Mutations in a minibinder designed against a Bacillales NUDIX hydrolase

The binder covers a patch of a NUDIX hydrolase from Bacillales that is made up of the end of a helix, a short stretch of strand and the neighbouring loops. This surface mixes acidic and nonpolar side chains with exposed backbone. The binder, a helical protein of 92 residues, faces it with its third and fifth helices. All structures and binding changes described here come from a computational model, and none has been measured.

Target sequence: MDAVFTTGNGKFNFRVAGVLTADNKVLLHKAEGDPFWALPGGRVKVSEKSQDALEREMHEETGMKMKAGTILWMVENFFDYEGETFHEIGFYYRMTLISPLAKEVSFNGIETGRKLIYRWFPIEQLDDIDVKPAFLRTALGSLPEQPGHIVIDDR

Starting binder sequence: GLRKKFGRLDPAERAQLNPEEEPEYRAAEEARRMIRELRQLLAMGPEADFGEIRSLLAALREEIPFTAPEDQAFYRGHLEQFERQFAELEAQ

A model of the two together, with the target as the first chain:
């Protein structure tokens, strides 16, 4: 069961996301039809460790095997999306690829519920890309040595 | 306990309580497993076992009709992409 619930004040969820780099590119994803890209990841299940959730979500969605490493950011993210108001807690991790690196720059996610598109972007070109949360546009070029706490209110 | 309660339900009621035992759920799990394997094999390029790729492509094609009707076009899209990738790889 996902760590998600809805109240009269909005929808709460606990999300993990990760930074996977290869050949000076970073992997991002977006839902079909959305104007913006985000770090790949998904919801944490109740009683699931967040690093395990990230590794599980990435394998389920992409087929890639990877290791979740150090936490980079703990994010409180308040935003409106598809007619709902979200209160999201996000743990963003460094990731390391274990499986072979595919040659495709872009590929589709595996789950049927939400159609996700995955794409590798050159890190130096992120200024031209609509990435959410917006701080990532700059931060992905210089990952922190110490965990950061970030609060974002885009309502 | 819970087994006794489930044992008193008709098969349809038991399936609703245990959706992971439904044939369409199992077929979807199997299709996704094969898609993940195919993606990894094709990522290996010329060093992949082409026989294994062919076997998985055939198996995925056979499994898709057992998945939920509303999902079959999605899985077939993956299959068709893999078939194009493999044809390209074979031509090398």
């Amino acid at each position: 069961m996902d760590a998600v619930f809805t109240t009269g004040n909005g929808k709460f969820n606990f999300r993990v996301a990760g930074v996977l780099t290869a050949d000076n590119k970073v992997l991002l994803h977006k839902a079909e039809g959305d104007p913006f890209w985000a770090l790949p990841g998904g919801r944490v299940k109740v009683s699931e460790k967040s690093q395990d959730a990230l590794e599980r979500e990435m394998h389920e969605e992409t087929g890639m095997k990877m290791k979740a490493g150090t936490i980079l950011w703990m994010v409180e993210n308040f935003f409106d999306y598809e007619g709902e108001t979200f209160h999201e807690i996000g743990f963003y991790y460094r990731m390391t690829l274990i499986s072979p690196l595919a040659k495709e720059v872009s590929f589709n996610g595996i789950e049927t519920g939400r159609k996700l598109i995955y794409r590798w972007f050159p890190i130096e070109q992120l200024d031209d890309i609509d990435v959410k949360p917006a701080f990532l546009r700059t931060a992905l070029g210089s990952l922190p040595e110490q965990p950061g706490h970030i609060v974002i209110d885009d309502r | 306990g819970l087994r006794k309660k489930f044992g008193r339900l008709d098969p349809a009621e038991r399936a609703q309580l245990n959706p992971e035992e439904e044939p369409e759920y199992r077929a979807a799990e199997e299709a996704r497993r094969m898609i993940r394997e195919l993606r990894q094999l094709l990522a290996m390029g010329p060093e992949a076992d082409f026989g294994e790729i062919r076997s998985l492509l055939a198996a995925l094609r056979e499994e898709i009709p057992f998945t939920a009707p509303e999902d079959q076009a999605f899985y077939r899209g993956h299959l068709e992409q893999f078939e194009r990738q493999f044809a390209e790889l074979e031509a090398q």

In the starting complex, binder helix 3 lies against target residues His59 to Gly63, Pro100, Ala102, Asn108 and Ile110. Binder helix 5 meets the target's Glu104, Lys115 and the stretch from Asn108 to Thr112. Each design is made from the current lead, initially the starting binder, and compared with it.

Carrying Asp71→Ser, the binder is predicted to bind worse than the current lead. Asp71, in helix 5, rests against the target's Thr112. Serine is shorter and uncharged, so it may not sustain that contact, but the variant has no reliably placed complex in which to check this. Asp71 is kept.

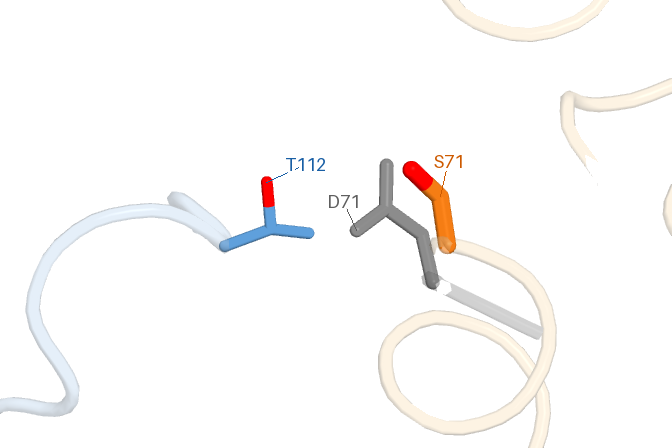
Asp71→Ser beside target Thr112, overlaid on the earlier pose, with the old side chain in gray, the new one in orange and target residues in blue. In every panel, a dashed line is a polar contact in that particular model; some don't hold up in repeat predictions, and the text doesn't count them.

Following Arg36→Lys, predicted binding is greatly reduced. From helix 3, Arg36 lies across the target's His59, Glu60, Gly63 and Ile110 and hydrogen-bonds to the backbone of Glu60. With lysine, the binder's position becomes uncertain. Since the positive charge is conserved, the site probably depends on arginine's reach and its flat guanidinium group, which offers both a packing surface and hydrogen-bond donors. The lead is unchanged.

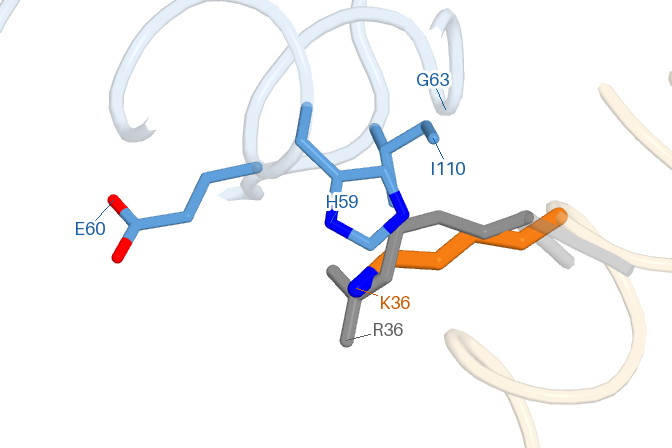
Arg36→Lys with target His59, Glu60, Gly63 and Ile110.

In silico, the affinity of the His78→Phe variant improves greatly over the current lead. His78, in helix 5, touches the target's Asn108 and hydrogen-bonds to the backbone of Gly109. Phenylalanine gives up that bond, stays against Asn108 and also reaches Ile110, while the binder's Gln40 gains packing against target Gly63. Covering the nonpolar Ile110 with a hydrophobic ring appears to be worth more here than the hydrogen bond. This design becomes the lead.

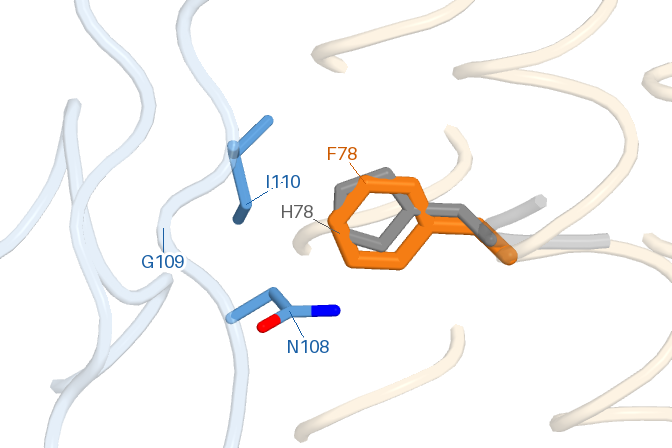
His78→Phe with target Asn108, Gly109 and Ile110.

For the modelled complex, Lys5→Met is roughly an affinity-neutral change. The position is in helix 1, and neither side chain makes a lasting contact with the target. Elsewhere, the lead's salt bridge from binder Arg32 to target Glu111 disappears, as does the packing of Gln40 against Gly63, with little apparent cost. The mutation is not retained in the lead.

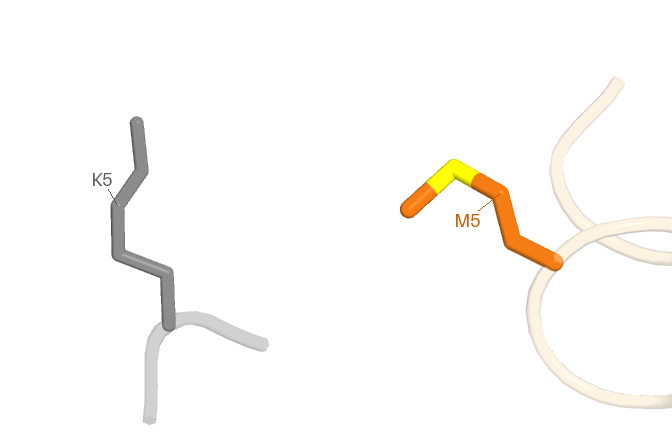
Lys5→Met, with the earlier binder overlaid on the new pose and no target residue near enough to draw.

With Phe74→Leu, the binder is expected to bind far worse than the current lead. The ring of Phe74, in helix 5, spans the target's Ile110, Glu111, Thr112 and Lys115, whereas leucine touches only Thr112. Hydrophobicity alone therefore seems insufficient, and the branched side chain is probably the wrong shape to lie along this loop. The lead keeps Phe74.

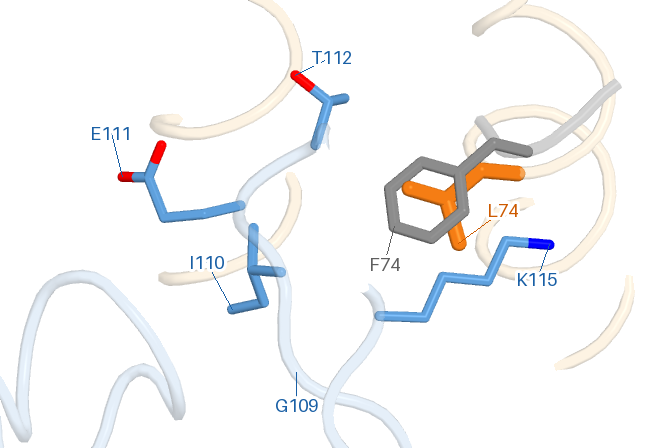
Phe74→Leu with target Gly109, Ile110, Glu111, Thr112 and Lys115.

After Arg36→Ile, computed binding is sharply reduced. No dependable pose remains to replace the one in which arginine contacts the target's His59, Glu60, Gly63 and Ile110. Isoleucine is short, branched and unable to donate a side-chain hydrogen bond to the Glu60 backbone. Together with the lysine result, this suggests that neither charge nor nonpolar bulk alone can stand in for Arg36, which stays.

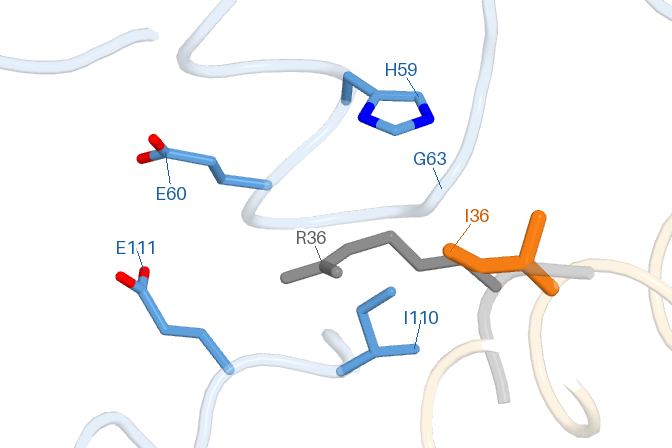
Arg36→Ile with target His59, Glu60, Gly63, Ile110 and Glu111.

The predicted affinity of the Tyr75→Thr/Phe78→Thr/Gln81→Lys variant declines steeply relative to the current lead. In the lead, these helix 5 residues all meet the target: Tyr75 at Thr112, Phe78 at Asn108 and Ile110, and Gln81 through a hydrogen bond to Glu104. The variant cannot be placed with confidence. Exchanging two aromatic rings for small threonines plausibly strips away packing surface, although no single mutation can be blamed. None is carried forward.

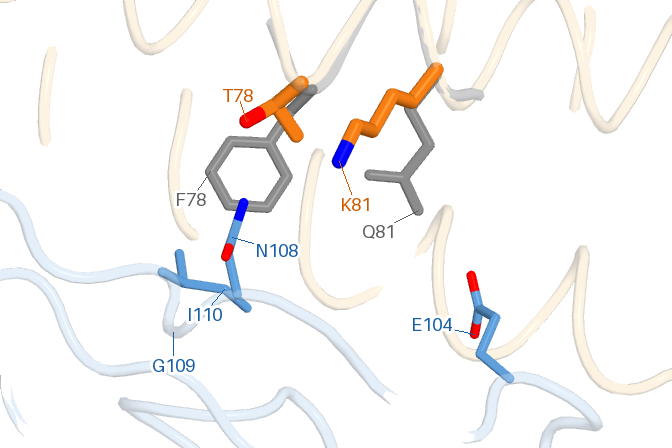
Phe78→Thr and Gln81→Lys, overlaid on the earlier pose, with target Glu104, Asn108, Gly109 and Ile110.

In the computed complex, Arg36→Asn/Arg39→Leu/Phe78→Asp is a strongly affinity-reducing change. Besides altering positions 36 and 78, it removes helix 3's Arg39, which hydrogen-bonds to the backbone of target Thr62 and Asn108 and leans on Ile110. Leucine cannot make those bonds, asparagine lacks arginine's reach, and aspartate would put a charge beside Ile110. Any of these could explain why the binding mode becomes uncertain, and the design is set aside.

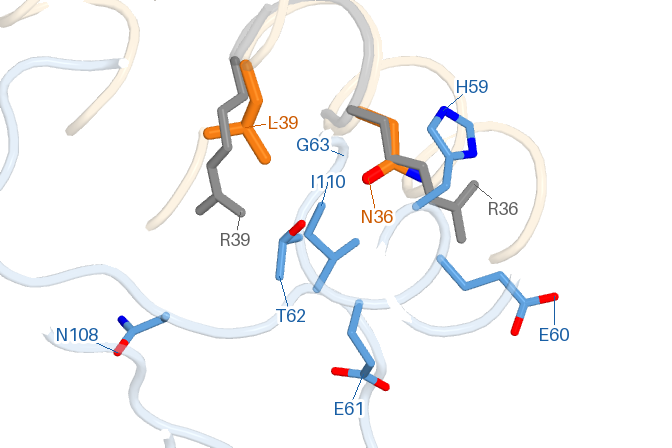
Arg36→Asn and Arg39→Leu, overlaid on the earlier pose, with target His59 to Gly63, Asn108 and Ile110.

Carrying Ala43→Tyr, the binder is predicted to bind much like the current lead. Ala43, in helix 3, sits against the target's Pro100 and Ala102. Tyrosine keeps the Ala102 contact and loses Pro100, but extends to Glu104 and hydrogen-bonds to it. The site evidently has room for a large side chain, and the gains and losses may cancel. Alanine is kept.

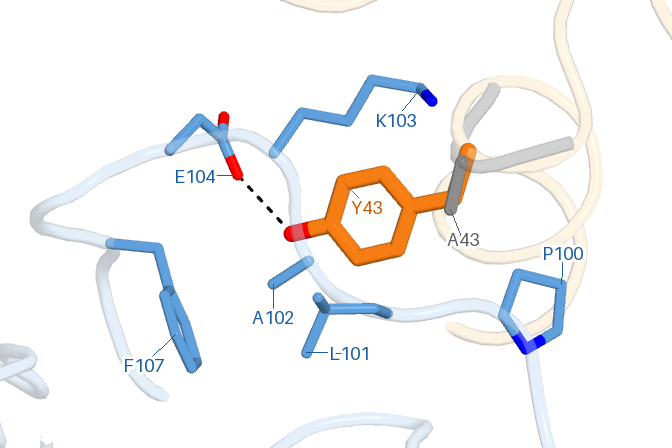
Ala43→Tyr with target Pro100 to Glu104 and Phe107.

Following Ile35→Trp/Arg39→Tyr/Asp71→Leu, modelled binding is greatly reduced. In the lead, Ile35 and Arg39 of helix 3 both touch the target's Ile110, Arg39 bonds to the Thr62 and Asn108 backbone, and Asp71 meets Thr112. The variant yields no trustworthy complex. Bulky rings may crowd Ile110, and tyrosine is unlikely to reproduce arginine's hydrogen bonds, but these effects cannot be separated from the change at position 71. The lead stands.

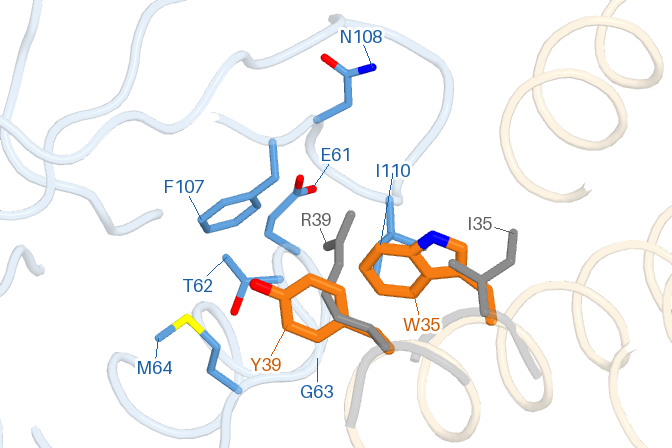
Arg39→Tyr and Ile35→Trp, overlaid on the earlier pose, with target Glu61 to Met64, Phe107, Asn108 and Ile110.

In silico, the affinity of the Gln85→Leu variant is about on par with the current lead. Gln85, in helix 5, hydrogen-bonds to the target's Glu104, which leucine only grazes. The bond seems to contribute little, perhaps because water can satisfy these polar groups about equally well. The lead retains Gln85.

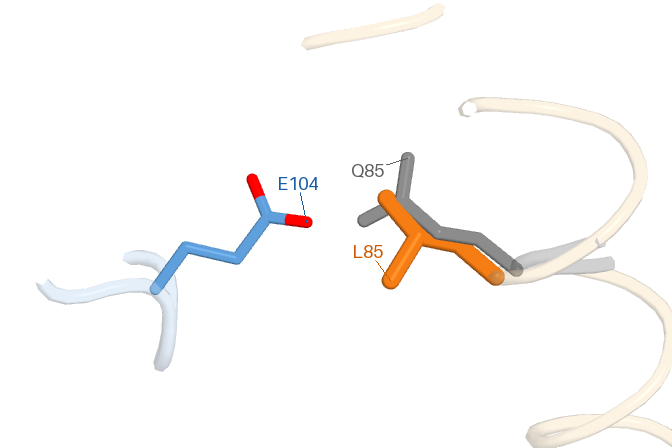
Gln85→Leu with target Glu104.

For the predicted complex, Phe74→His is an affinity-enhancing change. Phenylalanine contacts the target's Ile110, Glu111, Thr112 and Lys115. Histidine packs only against Thr112 but forms a hydrogen bond to the backbone of Ile110. Elsewhere, binder Arg36 loses its bond to the Glu60 backbone and Gln40 its packing against Gly63. Leucine also retained only Thr112 and fared far worse, so the likely advantage of histidine is a flat ring that can also bond to the loop's backbone. This design becomes the lead.

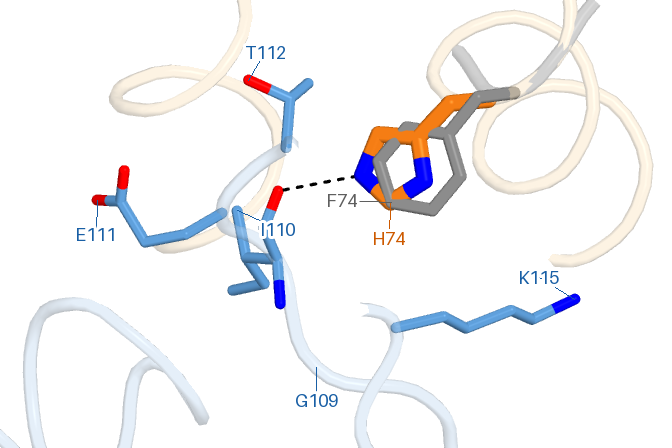
Phe74→His with target Gly109, Ile110, Glu111, Thr112 and Lys115.

With Arg32→Lys/Tyr75→Asp/Gln81→Tyr, the binder is expected to bind worse than the current lead. In helix 3, Lys32 preserves arginine's contacts with the target's Ile110 and Glu111, including the salt bridge. Tyr81 settles against Glu104, which Gln81 only brushes in this lead, and binder Arg36 regains its bond to the Glu60 backbone. Asp75, however, loses tyrosine's contact with Thr112 and adds negative charge near an acidic surface. That is a plausible cause, though the mutation is not tested alone. None of the three is adopted.

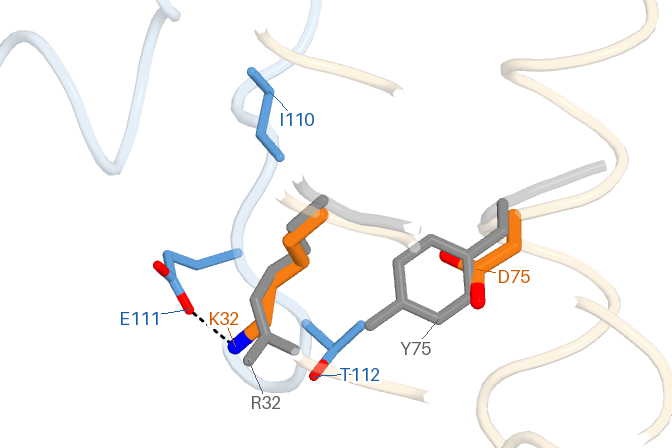
Arg32→Lys and Tyr75→Asp with target Ile110, Glu111 and Thr112.

After Lys5→Met, now made in the lead that contains His74, predicted binding is essentially unaltered. As before, neither lysine nor methionine at this helix 1 position holds any contact with the target, consistent with the lack of effect. The lead stays the same.

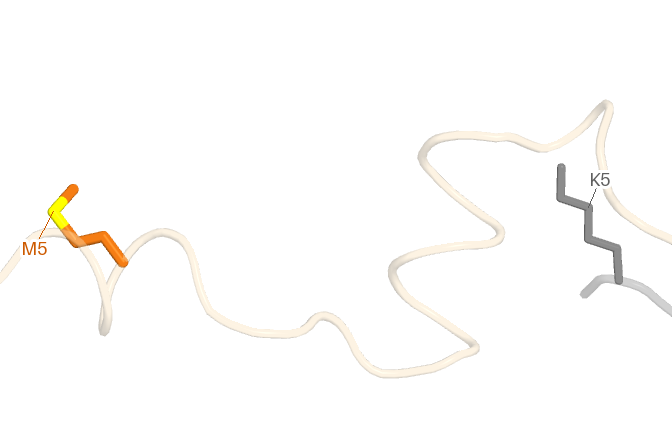
Lys5→Met, with the earlier binder overlaid on the new pose and no target residue within drawing range.

The computed affinity of the Lys5→Met/Ala28→Gly/Pro46→Ser variant improves over the current lead. These positions lie in helix 1, helix 3 and a loop, respectively, and none engages the target consistently before or after mutation. Elsewhere, binder Arg36 gains a salt bridge to target Glu111, and His74 loses its contact with Thr112. Glycine and serine allow more backbone freedom than alanine and proline, which might let helix 3 settle differently, but the contacts do not explain how the gain arises. Lys5→Met alone is neutral, and the other two mutations are not isolated. All three are carried forward.

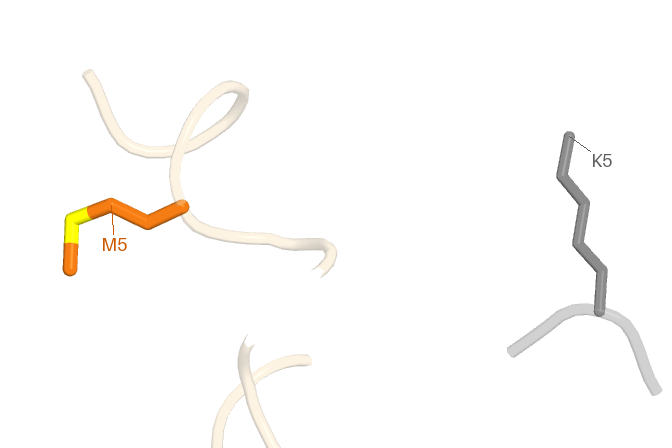
Lys5→Met, with the earlier binder overlaid on the new pose and no target residue close enough to show.

This last design is the best overall. It differs from the start by Lys5→Met/Ala28→Gly/Pro46→Ser/Phe74→His/His78→Phe, has a confidently modelled interface and is predicted to bind far better than the starting binder.

Final binder sequence: GLRKMFGRLDPAERAQLNPEEEPEYRAGEEARRMIRELRQLLAMGSEADFGEIRSLLAALREEIPFTAPEDQAHYRGFLEQFERQFAELEAQ

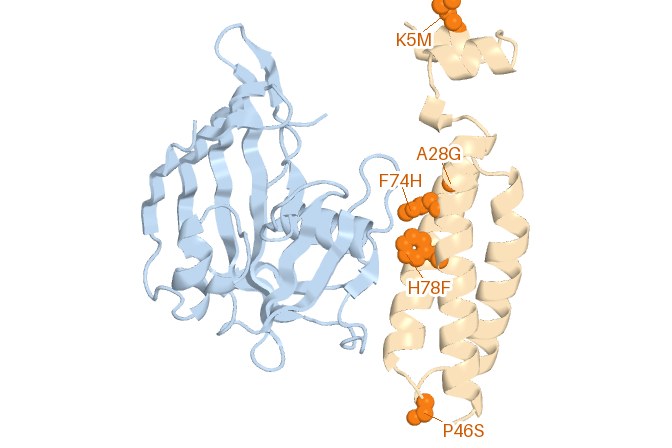
The final complex, with the target in pale blue, the binder in pale orange and side chains that differ from the start as orange spheres.

The predictions favor a binder that surrounds the target's Ile110 while satisfying nearby backbone groups and the charge of Glu111. On binder helix 3, this means arginine at position 36, reaching from His59, Glu60 and Gly63 to Ile110 and Glu111. Ile35 against Ile110, Arg39 bonded to the Thr62 and Asn108 backbone, and a basic residue at 32 paired with Glu111 complete that face, although these are changed only in combination. On helix 5, the predictions favor a hydrophobic ring at 78 over Asn108 and Ile110, and a hydrogen-bonding ring at 74 beside the Ile110 backbone, with Asp71 and probably Tyr75 retained against Thr112.

Binder positions 43 and 85 appear more tolerant, and making or losing a hydrogen bond to the target's Glu104 from either has little predicted effect. The predictions argue against lysine or isoleucine at 36, leucine at 74 and serine at 71. With less certainty, they also disfavor small polar residues at 75 and 78 and bulky aromatics at 35 and 39.